A tryptophan on a strand, with a tyrosine and several acidic side chains nearby, marked the binding site on the target, a GNAT family acetyltransferase from Bacillales. The binder was a 64-residue minibinder. All complexes were modeled, and every binding outcome was predicted from them rather than measured.

Target sequence: MIQLKTERCLIRPFQQSDMARFISYRNNDVWMQHQGFKGLTQSEYEQALLKPADLKTGVQLAIISQKADRLIGDLYLQTEGKSVWLGYTIHPDHARQGYASEAVLGAMDYLATQGFETIKAGIAEDNTASIELIKKLGYRFLEIEDGEAIYLYALRQVGQ

Starting binder: MPRISRAKSKAFARRADELRAAQGLRPIASPGVWFRGGQVYGLLKIFEGFFSPEEMAELRRIVE

Each trial edited the best binder so far, called the reference, and was compared with it.

## Trial 1: Phe50→Arg

The Phe50→Arg variant was predicted to bind more strongly. On the binder's second helix, phenylalanine had only grazed target Glu44, whereas arginine formed a salt bridge with it. A positive charge probably suited this acidic spot better than an aromatic ring. The variant became the reference.

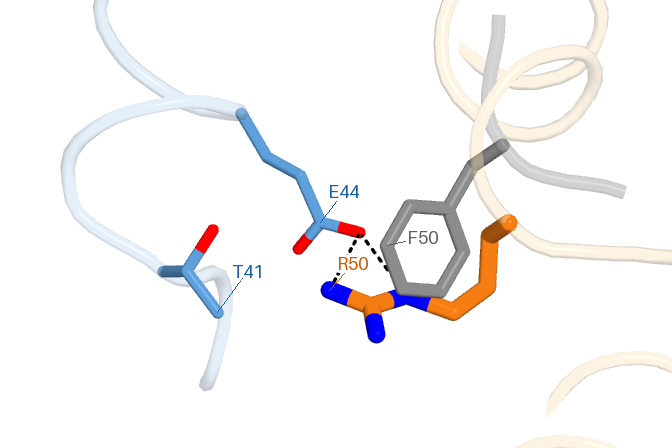
Phe50→Arg beside target Thr41 and Glu44, with the old side chain gray, the new one orange and target residues blue. Only one of the repeated predictions is pictured each time, with dashes for its possible hydrogen bonds; the text counts only contacts that most of the models share.

## Trial 2: Arg20→Lys

What Arg20→Lys did, basically, was leave predicted binding as it was. From the first helix, arginine had hydrogen-bonded to the backbone of target Gly39 and paired with target Glu44. Lysine kept only the hydrogen bond, suggesting that this salt bridge mattered little. The reference kept Arg20.

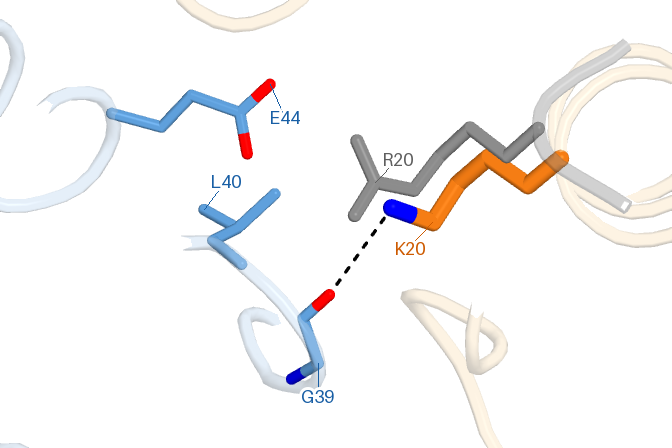
Arg20→Lys with target Gly39, Leu40 and Glu44.

## Trial 3: Ser30→Pro

The computed effect of Ser30→Pro on binding was unfavorable. This loop serine had hydrogen-bonded to target Lys38 and to the target backbone at Gln33 and Gln35. Proline, which has neither a hydroxyl nor a backbone NH, merely rested against target His34 and Gln35. The lost hydrogen bonds likely explained the drop, and Ser30 stayed.

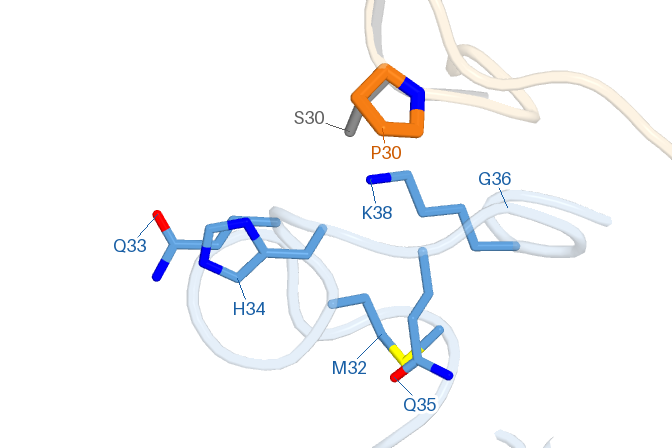
Ser30→Pro with target Met32 through Gly36 and Lys38.

## Trial 4: Arg6→Leu, Arg20→His, Ile28→Arg

Once the binder acquired Arg6→Leu, Arg20→His and Ile28→Arg, the complex was expected to be far less stable. In the reference, Arg6 and Arg20 formed salt bridges with target Glu145 and Glu44, respectively. Binder Ile28, in the loop, lay against target Leu40 and paired its backbone with target Phe37 and Lys38. The variant could not be placed reliably, and no single edit could be blamed. All were dropped.

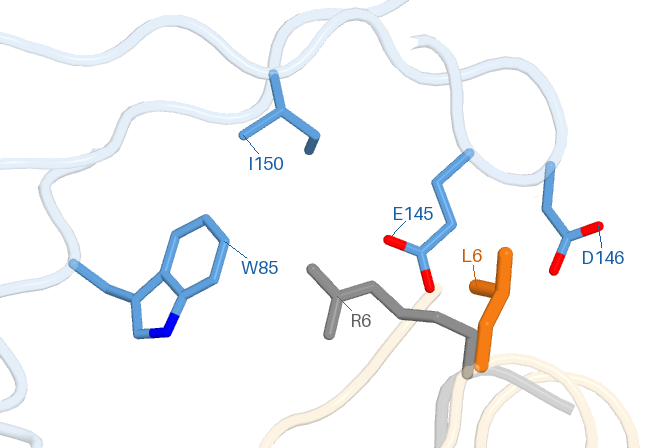
Arg6→Leu, with the variant laid onto the reference pose, near target Trp85, Glu145, Asp146 and Ile150.

## Trial 5: Arg20→His, Ala29→Asn, Gln39→Trp

Under Arg20→His, Ala29→Asn and Gln39→Trp, predicted affinity went down. Binder His20 held no lasting contact, and Asn29 settled on target Gly36. On the second helix, Gln39 had touched target Tyr76, while tryptophan also reached target Gly36, Phe37 and Gln60. However, the binder shifted, and its Ser30 lost backbone pairing with target Gln35. The bulky ring may have displaced the loop, though its effect was not isolated. The reference stood.

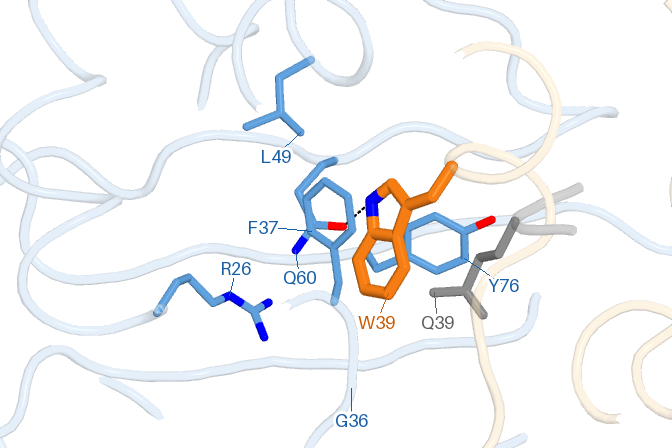
Gln39→Trp among target Gly36, Phe37, Gln60 and Tyr76.

## Trial 6: Pro27→Trp

With Pro27→Trp, the modeled binder gripped the target about the same. Both residues only brushed target Gly39 and Lys38, so this loop side chain probably pointed away from the interface. The edit was not kept.

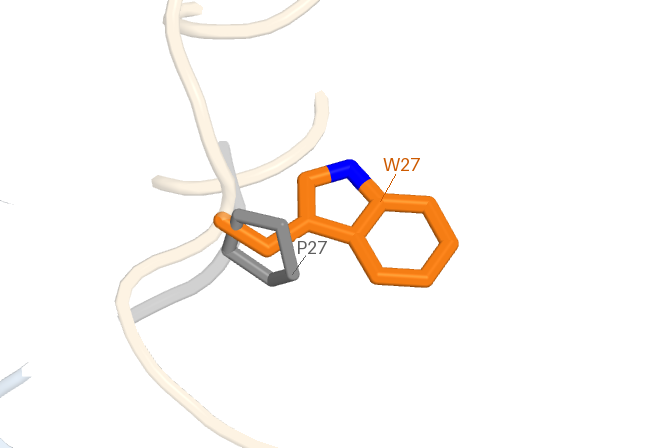
Pro27→Trp, with no target residue close enough to draw.

## Trial 7: Arg3→Lys

The Arg3→Lys variant was predicted to bind about as strongly as the reference. Near the binder's N-terminus, arginine had formed a salt bridge with target Glu80, while lysine found no steady partner. An ion pair on a presumably mobile tail seemed to add little. Arg3 remained.

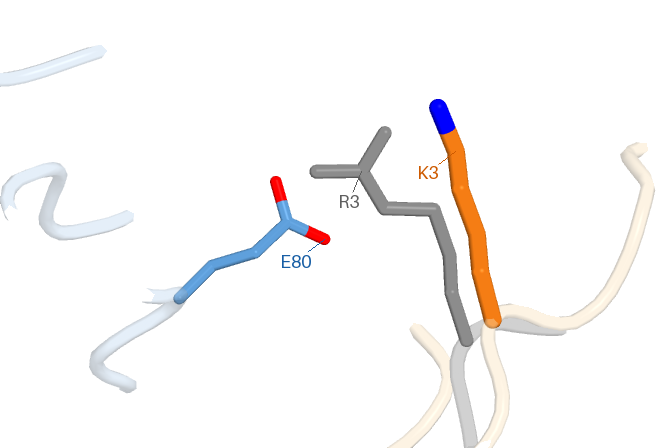
Arg3→Lys with target Glu80.

## Trial 8: Gly38→Asn

What Gly38→Asn did was reduce computed binding. Early in the second helix, the glycine backbone had hydrogen-bonded to target Gln78. Asparagine touched and hydrogen-bonded to both target Gln78 and Thr57, so the contacts did not explain the loss. The spot may have been too tight for a side chain, and Gly38 stayed.

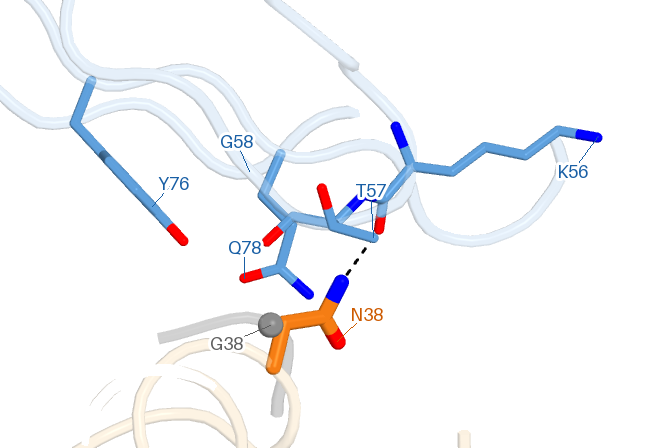
Gly38→Asn with target Lys56, Thr57, Gly58, Tyr76 and Gln78.

## Trial 9: Gly37→Ser

The predicted effect of Gly37→Ser on binding was strongly favorable. Serine, like glycine, made only glancing contact with target Gln78. Elsewhere, binder Trp34 gained packing against target Trp85, while packing against target Glu80 and Gln47 lapsed. These changes hardly accounted for so large a gain. Being less flexible than glycine, serine may have steadied the start of the second helix. This variant became the reference.

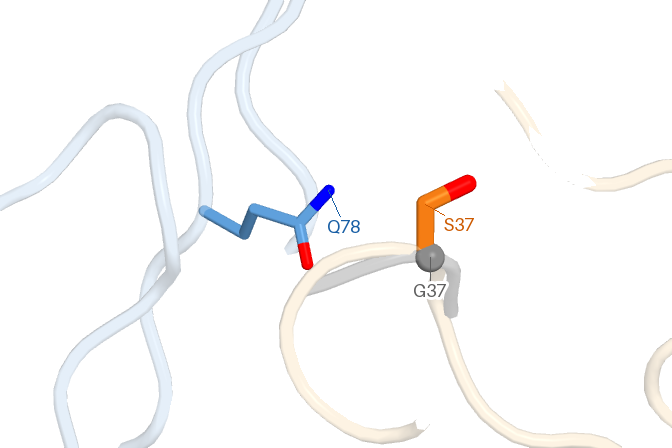
Gly37→Ser with target Gln78.

## Trial 10: Trp34→Ser

When the binder acquired Trp34→Ser, the modeled complex became more stable. The loop tryptophan had lain against target Trp85 and Glu148, hydrogen-bonding to the latter, which serine scarcely reached. Meanwhile, binder Arg3 gained a salt bridge with target Glu145, and binder Arg6 a hydrogen bond to its backbone. Removing the ring perhaps let the binder's N-terminal end settle against this acidic patch. Ser34 was carried forward.

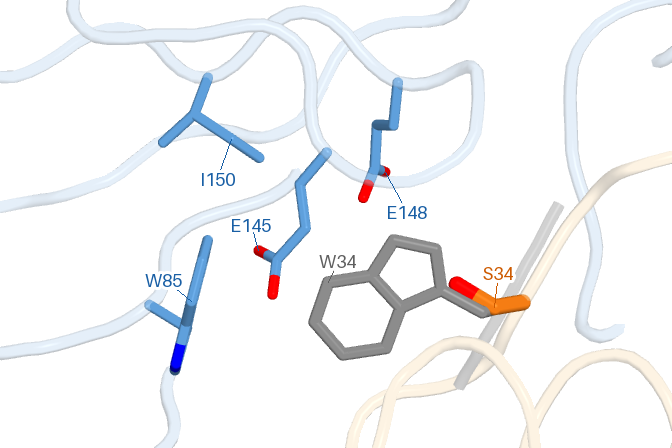
Trp34→Ser with target Trp85, Glu145, Glu148 and Ile150.

## Trial 11: Arg36→Pro

Under Arg36→Pro, computed affinity held steady. This loop arginine had rested on target Tyr76 and Trp85 and paired with target Glu148. Proline kept only the tyrosine contact, but binder Arg6 now touched target Trp85 and binder Ser34 hydrogen-bonded to target Glu148, possibly compensating. The reference was unchanged.

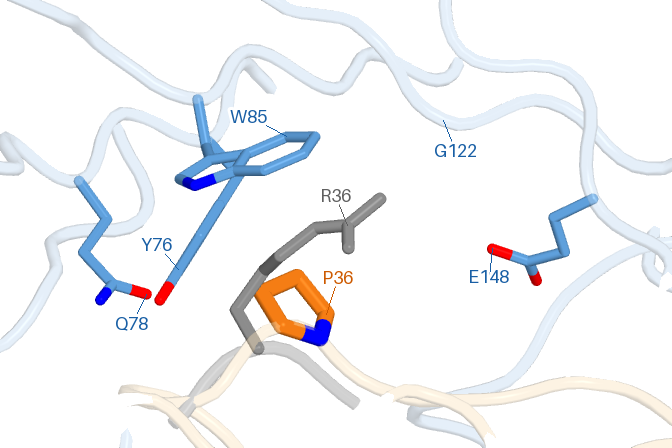
Arg36→Pro with target Tyr76, Gln78, Trp85, Gly122 and Glu148.

## Trial 12: Pro27→Tyr, Ile28→Lys, Ile46→Lys

With Pro27→Tyr, Ile28→Lys and Ile46→Lys, the binder was predicted to grip far worse. No trustworthy pose emerged. In the reference, Ile28 lay against target Leu40, and Ile46, on the second helix, covered target Glu44, Gln47 and Ala48. Since position 27 had tolerated tryptophan, putting charge in place of one or both isoleucines was the likelier cause. None of the edits was kept.

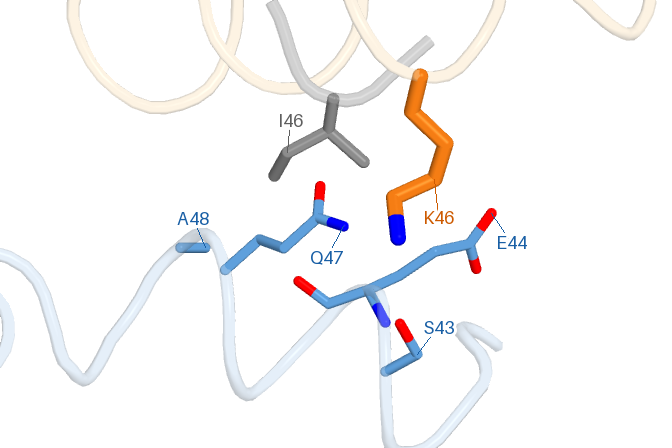
Ile46→Lys with target Ser43, Glu44, Gln47 and Ala48.

## Trial 13: Arg3→Met, Arg6→Asn, Arg20→Val

The variant carrying Arg3→Met, Arg6→Asn and Arg20→Val was expected to bind about as strongly as the reference. The arginines' salt bridges to target Glu80, Glu145, Glu148 and Glu44 disappeared. Methionine touched target Glu80, asparagine hydrogen-bonded to target Glu145, and valine had no stable partner. Binder Lys10 moved its salt bridge from target Asp146 to Glu148, perhaps cushioning the loss. The arginines looked replaceable, though the reference retained them.

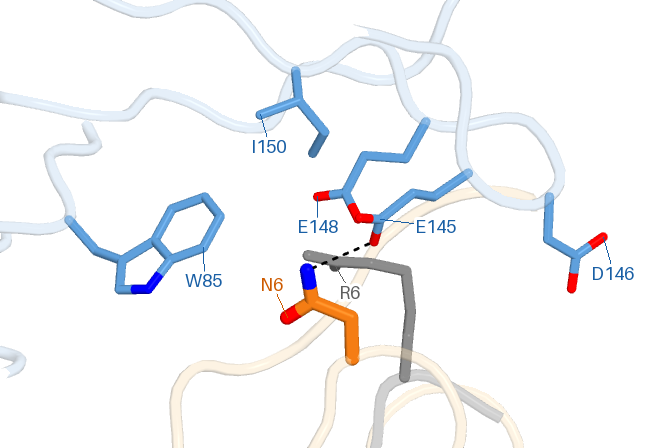
Arg6→Asn with target Trp85, Glu145, Asp146, Glu148 and Ile150.

## Trial 14: Gly42→Thr

Essentially, Gly42→Thr left modeled binding as it was. Glycine had made no persistent contact from the second helix, whereas threonine met target Ala48 and hydrogen-bonded to target Lys51. That bond may only have replaced bonds to water. The variant was set aside.

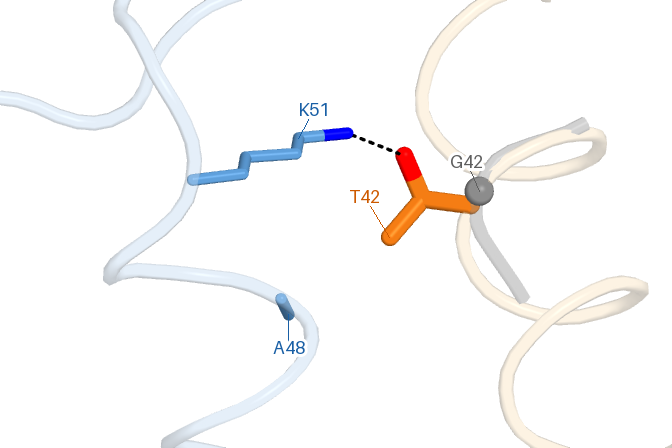
Gly42→Thr with target Ala48 and Lys51.

## Trial 15: Arg20→Met, Phe35→Tyr, Gln39→Val

The joint effect of Arg20→Met, Phe35→Tyr and Gln39→Val on predicted binding was strongly unfavorable. The variant's position on the target was uncertain. In the reference, loop residue Phe35 sat against target Gly36 and Phe37, and binder Gln39 against target Tyr76. Because Arg20 had appeared replaceable, suspicion fell on the added hydroxyl at 35 or the short, branched side chain at 39, though neither was tested alone. The reference stood.

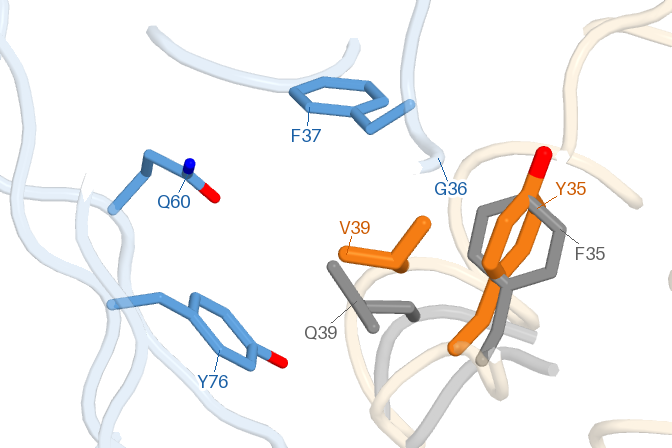
Phe35→Tyr and Gln39→Val with target Gly36, Phe37, Gln60 and Tyr76.

## Trial 16: Phe35→Leu, Arg36→Phe, Gly42→Thr

After the binder acquired Phe35→Leu, Arg36→Phe and Gly42→Thr, the complex was predicted to be more stable. Leucine preserved the packing against target Gly36 and Phe37. Binder Phe36 gave up the salt bridge to target Glu148 but spread across target Tyr76, Trp85, Leu86 and Gly87, while threonine again met target Ala48 and Lys51. Threonine alone had been neutral, and a ring plausibly suited the aromatic patch, but the credit belonged to the combination. All three edits were kept.

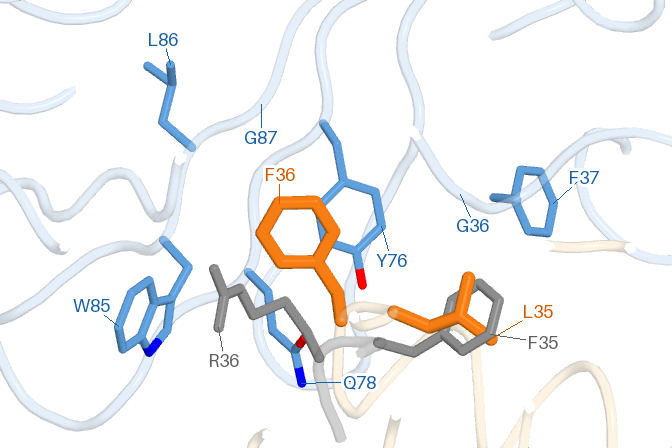
Arg36→Phe and Phe35→Leu with target Gly36, Phe37, Tyr76, Trp85, Leu86 and Gly87.

## The best design

The best design combined Trp34→Ser, Phe35→Leu, Arg36→Phe, Gly37→Ser, Gly42→Thr and Phe50→Arg. It was predicted to bind far better than the start, with a confidently modeled interface.

Final binder: MPRISRAKSKAFARRADELRAAQGLRPIASPGVSLFSGQVYTLLKIFEGRFSPEEMAELRRIVE

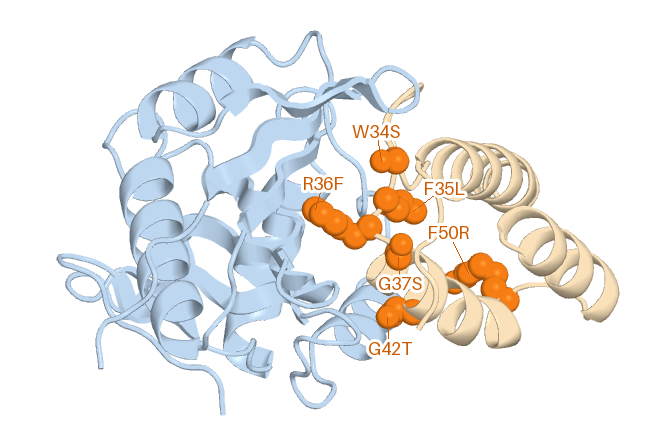
The whole final complex, with the target pale blue, the binder pale orange and side chains that differ from the start as orange spheres.

## What the predictions favored

The predictions favored an interface carried by the binder's central loop and second helix. In the loop, that meant Ile28 pairing with the target backbone, serine supplying hydrogen bonds at 30, and a small side chain at 34. A nonpolar residue at 35 and an aromatic ring at 36, facing target Tyr76 and Trp85, did well together with Thr42. Along the helix, the models preferred serine at 37, glycine at 38 and a positive charge at 50 opposite target Glu44, with Gln39 and the hydrophobic Ile46 left in place.

Binder positions 3, 6, 20 and 27 seemed more permissive, and extra contacts did not by themselves improve predicted binding. The clearest things to avoid were proline at 30 and asparagine at 38. On the weaker evidence of combined edits, the predictions also disfavored positive charge at 28 or 46, tyrosine at 35, and tryptophan or valine at 39.